Q: The target is ferrous iron transport protein A from a Saprospiraceae bacterium: MSIELNRPYIILTIRDHELAARMVALGICPGTEFRMVRSHKYMSTYIIEVQGRQFALRREELDQIMFQ

The starting binder is an antibody Fv: VH: EVKLQQSGAELARPGTSVKLSCKASGYTFTDFEMQWIKQRPGQGLEWIGAVLPLLGSTRFSQKFKGKATLTADKSSSTAYMQLSSLSSEDSAVYFCARHKPKSRDSDEDATDYWGQGTSVTVSA VL: DIVMTQSQKFMSTSIGDRVSITCKASQNIGNEVAWYQQKPGQSPKLLIYSASNRFTGVPDRFIGSESGTDFTLTISNMQSEDLADYFCQQDYGTTAAFGAGTKLELK

Here is the predicted structure of the unmutated complex.
């Protein structure tokens, strides 16, 4: 699905254990809001914002995030 | 085949509690939310809340905060809803239903399979 | 909370007719609407997700559409087995909500 820019979503889970551990270490865990700030589909880079901080994700990393 | 098997009918006294169960089979239990929906006789559907079994996290309609408690047991693939401080207004059929969360690589965001319902009757 | 309004509680129809059931969202929710059918004594069944996608096994006569915050379920050739209650649901917010339902009845 296409993720809308600047719409709040709630992280439900992160399927990849190592990605989940890194995100939890940064304070990003299930139940936190995220929003898509920028999408570069052709370069497979996605910028999300969580609690005022921006994170760059590759396509395969974003694909591991389940949300609501 | 996806199946949600709910526990049997409950008859309870006002002021007591009841715990309903919903056993899931035919899919990976931790990949989906389990939602709970109330329906009073002859009335519409009310969304109560949902639990994500993987982490035990929950979300609730404001009306049901403090009334309903949602849990899940990953080892038995079973979701539970406890209703507290029962009154006649809690007399209803309660459904569990599977909900697929949003993901970038899937368009399917739906409540696609429902349990058979559990009747709860609260009487003096 | 996002409110889904089904203004028609009952609709009278005839076999073979084209019937449209409407649902209005209290704010813009994109296409994040589902439609359910429920017959007496049964669990609800998913018909339409994402406003216009038919769920597996749902007959072609069930058509979902949207215009702004207005969502429509159309039955293009009403059959006797289509007599049921119909509910819309939003799944855009952090909580879900159902419309109050519309009951299809024979004239």
């Amino acid at each position: 699905m296409s993720i809308e820019l600047n719409r709040p979503y709630i992280i439900l889970t992160i399927r990849d254990h190592e990605l989940a551990a890194r995100m939890v270490a940064l304070g990003i865990c299930p139940g936190t809001e995220f929003r898509m700030v920028r999408s570069h589909k052709y370069m497979s880079t996605y910028i999300i914002e969580v609690q005022g901080r921006q994170f760059a994700l590759r396509r395969e990393e974003l694909d591991q995030i389940m949300f609501q | 085949e996806v199946k949600l098997q709910q526990s049997g009918a409950e008859l309870a006294r006002p002021g007591t509690s009841v715990k309903l169960s919903c056993k899931a089979s035919g899919y990976t239990f931790t990949d989906f939310e389990m939602q709970w929906i109330k329906q009073r006789p002859g009335q519409g559907l009310e969304w109560i809340g949902a639990v994500l079994p993987l982490l035990g996290s929950t979300r609730f309609s404001q009306k049901f905060k403090g009334k309903a408690t949602l849990t899940a047991d990953k080892s038995s693939s079973t979701a539970y809803m406890q209703l507290s401080s029962l009154s006649s207004e809690d007399s209803a059929v309660y459904f569990c239903a599977r909900h697929k969360p949003k993901s970038r690589d899937s368009d399917e965001d739906a409540t696609d399979y429902w349990g058979q319902g559990t009747s709860v009757t609260v009487s003096a | 909370d996002i409110v889904m309004t089904q203004s028609q509680k009952f609709m009278s129809t005839s076999i073979g007719d084209r019937v449209s059931i409407t649902c209005k969202a209290s704010q813009n929710i994109g296409n994040e609407v589902a439609w359910y059918q429920q017959k007496p004594g049964q669990s609800p069944k998913l018909l339409i997700y994402s406003a216009s996608n038919r769920f597996t096994g749902v007959p072609d006569r069930f058509i979902g559409s949207e215009s702004g915050t207005d969502f429509t379920l159309t039955i293009s050739n009403m059959q006797s087995e289509d007599l049921a209650d119909y509910f819309c649901q939003q799944d855009y917010g952090t909580t879900a909500a159902f419309g109050a339902g519309t009951k299809l009845e024979l004239k």

Where do they meet?

A: With each chain numbered sequentially, heavy CDR-H3 lies against target Met1, Met66 and Phe67 and forms salt bridges with Arg15 and Asp63. CDR-H2 covers target Leu12, Thr13 and Pro30, while the light chain meets Arg7, Ile10 and Gln68. All structures and effects on binding here are computed, not measured.

Q: The first trial is heavy L54I/light Y92H. Leu54 rests on target Thr13, and Tyr92 lies against target Arg7, with a hydrogen bond from its backbone. Do the swaps improve the binder?

A: It appears so: predicted binding improves, and this becomes the incumbent. His92 adds a hydrogen bond to Arg7, while Ile54 only grazes Thr13 and heavy Glu33 leaves target Leu12. The added bond may explain the gain, but neither swap is tested alone.

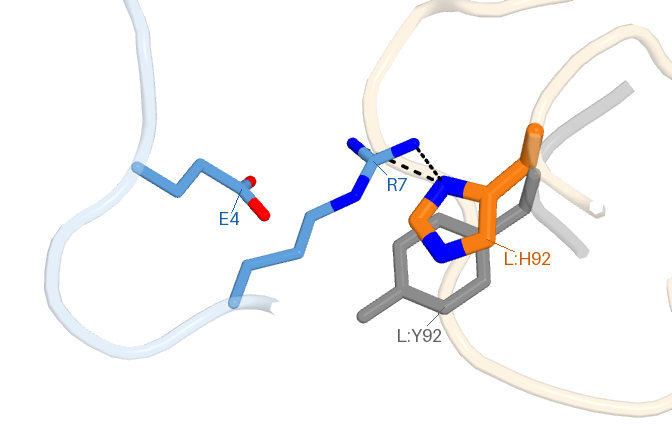
Light Y92H is shown near target Glu4 and Arg7, with the old side chain gray, the new one orange and target residues blue. These views use one predicted model apiece and draw its polar contacts as dashes; the text follows the consensus of the predictions, so the two can differ.

Q: Heavy Asp105 forms a salt bridge with target Arg15 but also touches the like-charged Asp63. Does D105N reduce binding?

A: Yes, the prediction is that it does. Asn105 still touches Asp63 but loses the salt bridge, suggesting that attraction to Arg15 is worth more than relief from the neighboring acid.

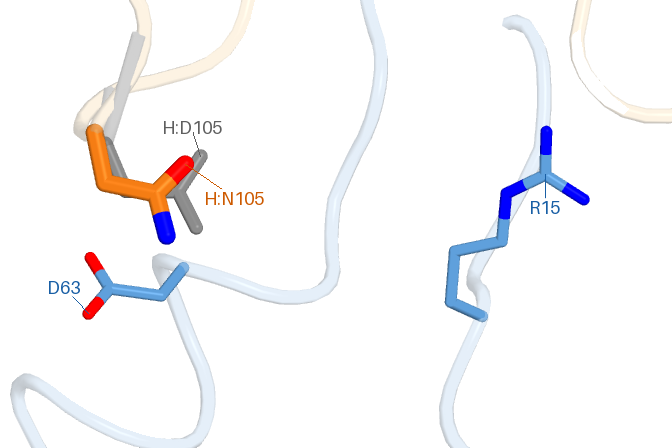
Heavy D105N is shown with target Arg15 and Asp63.

Q: Heavy Ile54 grazes target Thr13, and light Glu32 pairs with target Arg7. Is the binder worse than the incumbent after heavy I54N/light E32G?

A: Yes, it is predicted to bind far worse, and no reliable pose emerges. Glycine cannot keep the salt bridge, which may matter, though the polar Asn54 could share the blame.

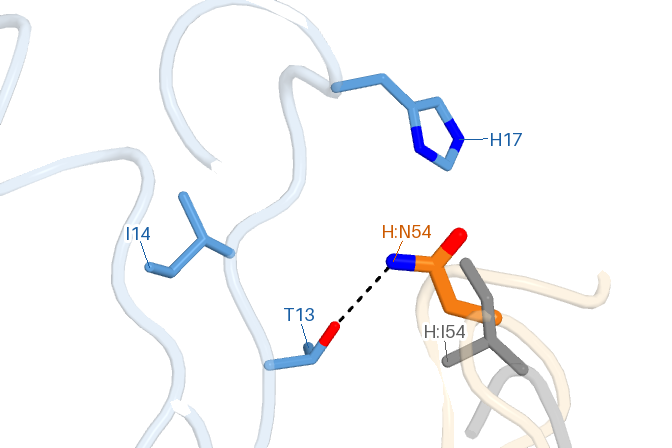
Heavy I54N is shown with target Thr13, Ile14 and His17.

Q: Heavy S106A/light E32K changes that glutamate again, along with a serine whose backbone bonds to target Met1. Is this variant stronger or weaker?

A: Much weaker in the prediction, with no dependable structure to inspect. Lysine would put a positive charge beside target Arg7, so repulsion is plausible, but its effect cannot be separated from the alanine's.

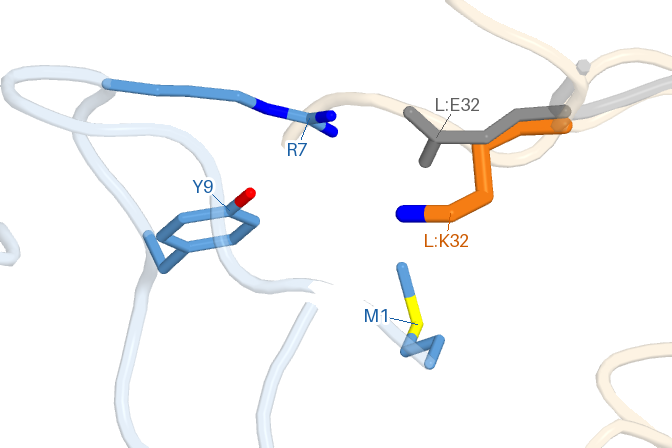
Light E32K is laid onto the earlier pose, beside target Met1, Arg7 and Tyr9.

Q: Heavy Leu52 and Leu55 rest on target Leu12 and Pro30, respectively. Does L52R/L55V hurt or help?

A: It hurts modelled binding badly. The pose shifts, taking Arg52 to target Ile10 and Val55 to Gly31. Heavy Arg59 and Lys102 lose their packing against target Gln68, and heavy Ser103 loses its backbone bond to Met1. The leucines probably fit this nonpolar patch better than a charged and a shorter side chain do.

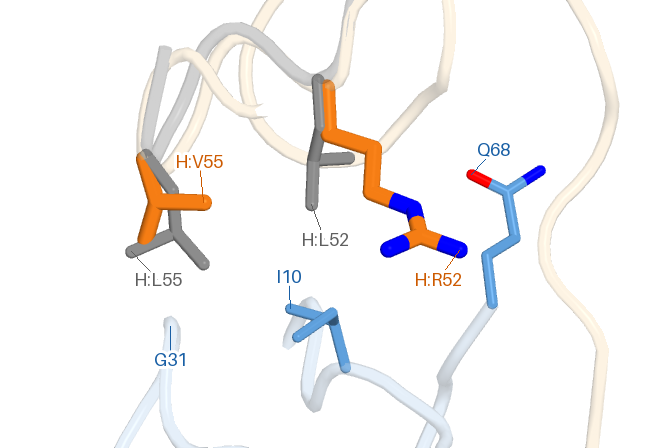
Heavy L52R/L55V is shown with target Ile10, Gly31 and Gln68, the old binder laid onto the new pose.

Q: Heavy Ser103 and Arg104 both bond to the backbone of target Met1. Ser103 also touches Met66, while Arg104 contacts target Ile3, Tyr46, Arg59 and Leu62 and pairs with Asp63. Does S103R/R104L improve the binder?

A: It appears not; predicted binding worsens sharply, and the binder cannot be placed with confidence. Leucine gives up the polar bonds to Tyr46 and Asp63, and arginine may be too large for position 103.

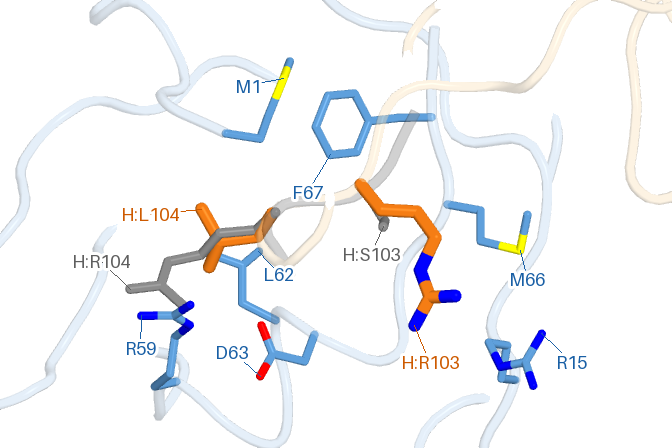
Heavy S103R/R104L is shown with target Met1, Arg15, Arg59, Asp63 and Met66.

Q: Heavy Leu55 touches target Pro30, and light His92 bonds to target Arg7. Does heavy L55F/light H92W reduce binding?

A: Yes, computed binding falls steeply. Both swaps add bulk and might crowd the interface, but without a trustworthy pose there are no contacts to explain the loss.

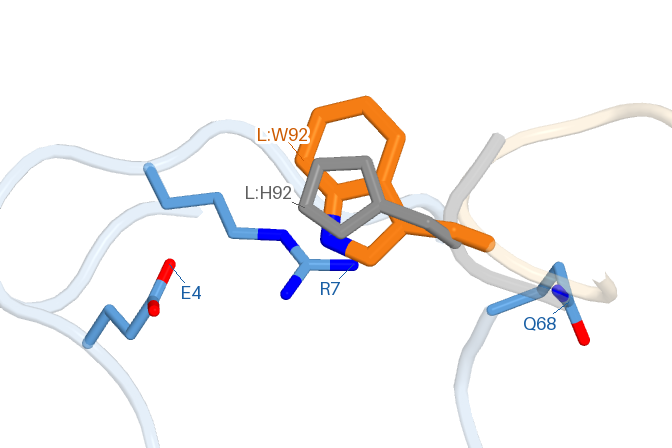
Light H92W is laid onto the earlier pose, beside target Glu4, Arg7 and Gln68.

Q: Heavy R104K keeps the positive charge that pairs with target Asp63. Is the result a worse binder than the incumbent?

A: Yes, it is expected to bind worse. It adopts a different pose, with Lys104 against target Asn6 and Val37 and bonded to the latter's backbone. Charge alone seems insufficient at the original site, where arginine's flat end and hydrogen bonding may matter more.

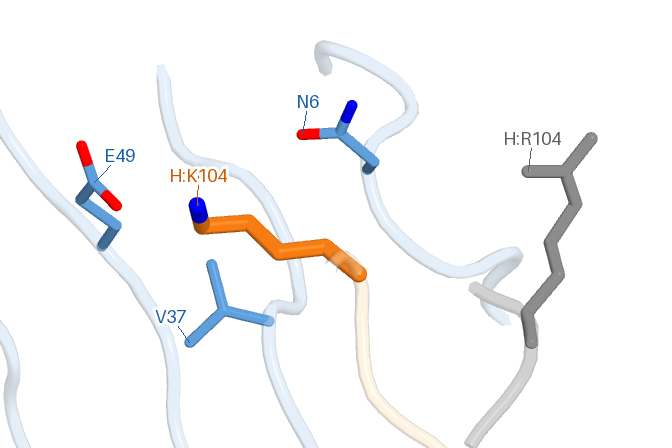
Heavy R104K is shown with target Asn6, Val37 and Glu49, the old binder laid onto the new pose.

Q: Heavy S103F/light D91N replaces the serine at target Met1 and Met66, and an aspartate that hydrogen-bonds to target Gln68. Is that stronger or weaker?

A: Far weaker, as modelled, and the pose is uncertain. The ring may crowd CDR-H3, or asparagine may be a poorer partner for Gln68, or both.

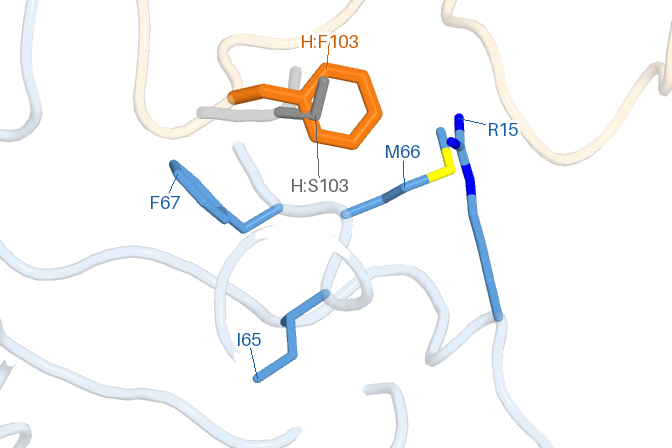
Heavy S103F is shown with target Arg15, Ile65, Met66 and Phe67.

Q: Take heavy S103V alone, at that same contact with target Met1 and Met66. Does it hurt or help?

A: It greatly hurts predicted binding and leaves no convincing pose. Here the loss belongs to position 103 alone. Valine branches close to the backbone and lacks serine's hydroxyl, so it may disturb the loop shape that pairs with Met1.

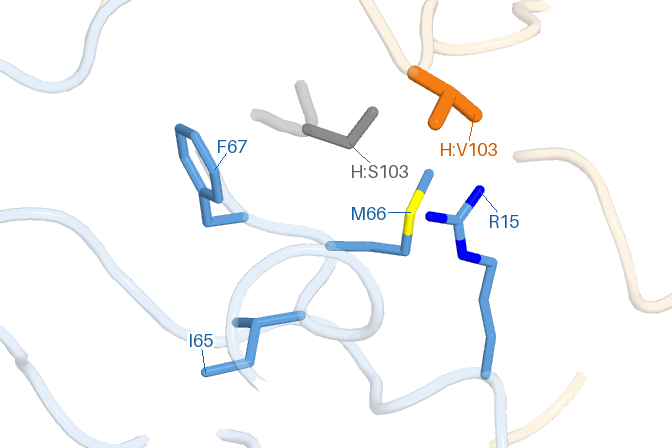
Heavy S103V is laid onto the earlier pose, beside target Arg15, Ile65, Met66 and Phe67.

Q: Heavy Asp105 pairs with target Arg15, and light Thr94 brushes target Ile10 and Gln68. Is the binder improved by heavy D105F/light T94P?

A: Apparently not; computed binding is much worse, with no reliable placement. Losing the salt bridge probably contributes, as with D105N, and proline might also distort CDR-L3.

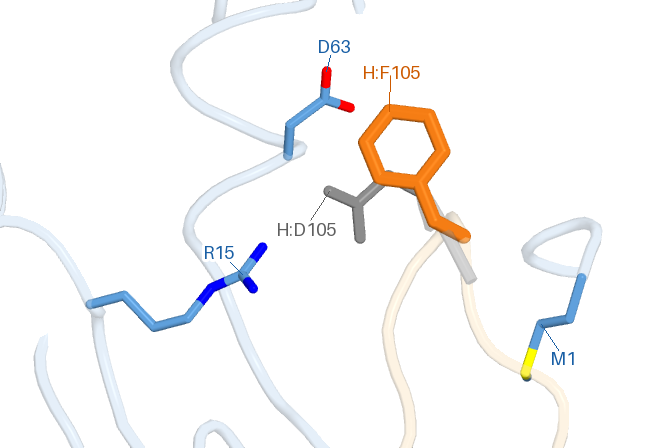
Heavy D105F is shown with target Met1, Arg15 and Asp63.

Q: Heavy Arg104 pairs with target Asp63 but sits near the positive target Arg59, while light His92 bonds to Arg7. Does heavy R104H/light H92Y reduce binding?

A: No, it increases predicted binding, and both swaps enter the incumbent. His104 keeps the Met1 backbone bond, nestles against target Ile3, Tyr46, Arg59 and Leu62, and hydrogen-bonds to Asp63. A mostly neutral ring plausibly fills this site without repelling Arg59. The restored Tyr92 trades one bond to Arg7 for one to target Glu4, so either swap could contribute.

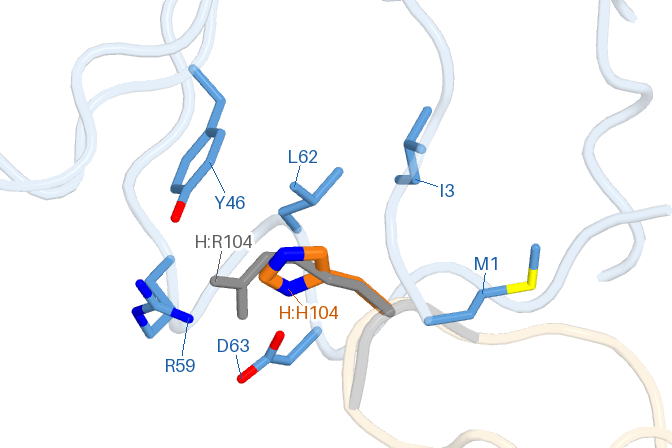
Heavy R104H is shown with target Met1, Ile3, Tyr46, Arg59, Leu62 and Asp63.

Q: Heavy Ser103 and His104 both hold the backbone of target Met1. Is the binder worse than the new incumbent after S103H/H104L?

A: Yes, it is modelled to bind far worse. His103 bonds to target Asp63 and Leu104 keeps much of the packing, but neither bonds to Met1, and heavy Asp107 lets go of it too. Heavy Asp105 switches from target Arg15 to Arg59. Packing apparently cannot make up for the loosened hold on the target's N-terminus.

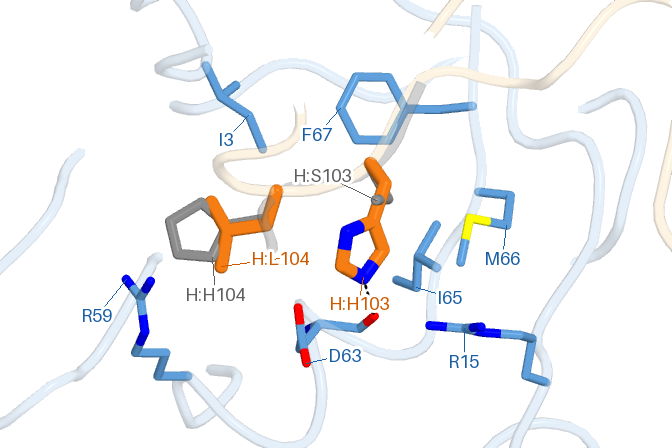
Heavy S103H/H104L is shown with target Ile3, Arg15, Arg59, Asp63 and Met66.

Q: Heavy S103R/light E32G replaces the serine bonded to target Met1 and the glutamate paired with Arg7. Is it stronger or weaker than the incumbent?

A: Much weaker, by prediction. Arg103 reaches the backbone of target Asp63, but loses the Met1 bond and sits against the like-charged Arg15. Gly32 makes no lasting contact, and light Tyr92 loses its bond to Glu4. These costs seem to outweigh new packing on target Tyr9, Leu12 and Thr13.

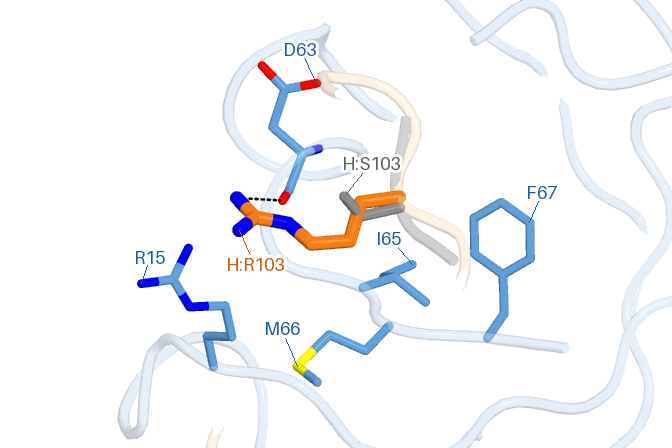
Heavy S103R is shown with target Arg15, Asp63 and Met66.

Q: Heavy Asp109 has no consistent contact with the target. Does D109Y hurt or help?

A: It helps predicted binding and is carried forward. Tyr109 lies against target Met1, and heavy Ile54 settles onto Thr13, although light Tyr92 loses its bond to Glu4. The ring probably gives methionine a nonpolar surface that aspartate cannot offer.

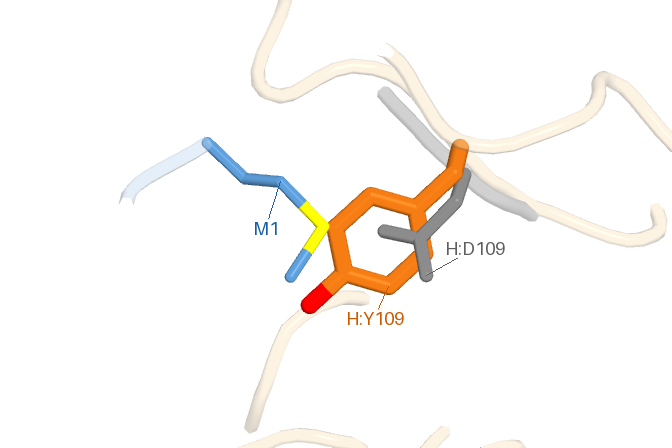
Heavy D109Y is shown with target Met1.

Q: Which design is best overall?

A: The one carrying heavy L54I/R104H/D109Y, with the light chain back at its starting sequence: VH: EVKLQQSGAELARPGTSVKLSCKASGYTFTDFEMQWIKQRPGQGLEWIGAVLPILGSTRFSQKFKGKATLTADKSSSTAYMQLSSLSSEDSAVYFCARHKPKSHDSDEYATDYWGQGTSVTVSA VL: DIVMTQSQKFMSTSIGDRVSITCKASQNIGNEVAWYQQKPGQSPKLLIYSASNRFTGVPDRFIGSESGTDFTLTISNMQSEDLADYFCQQDYGTTAAFGAGTKLELK

It is predicted to bind far better than the start, with a confidently modelled interface.

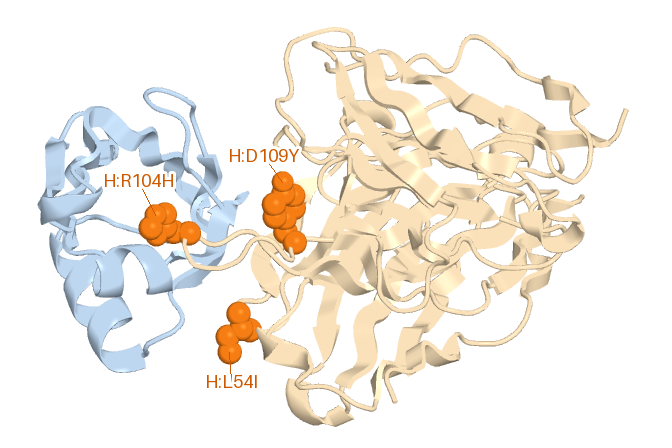
The whole final complex is shown with the target pale blue, the binder pale orange and side chains that differ from the start as orange spheres.

Q: What does this target want from a binder?

A: The predictions favor a CDR-H3 that pairs backbone to backbone with the target, through heavy Ser103, His104 and Ser106 to Met1 and heavy Lys102 to Phe67. In that loop they favor a small serine at 103, a flat side chain at 104 that can hydrogen-bond to target Asp63, an acid at 105 for Arg15, and tyrosine at 109 against Met1.

Around it, they favor aliphatic residues at heavy 52, 54 and 55 over target Leu12, Thr13 and Pro30, light Glu32 and a tyrosine or histidine at light 92 beside Arg7, and light Asp91 at Gln68. These preferences are less certain because they rest on paired swaps.

They argue against enlarging heavy 103, putting lysine at 104 or removing the charge at 105. Leucine at heavy 104 and loss of the acid at light 32 also look unfavorable, though each appears only alongside another swap.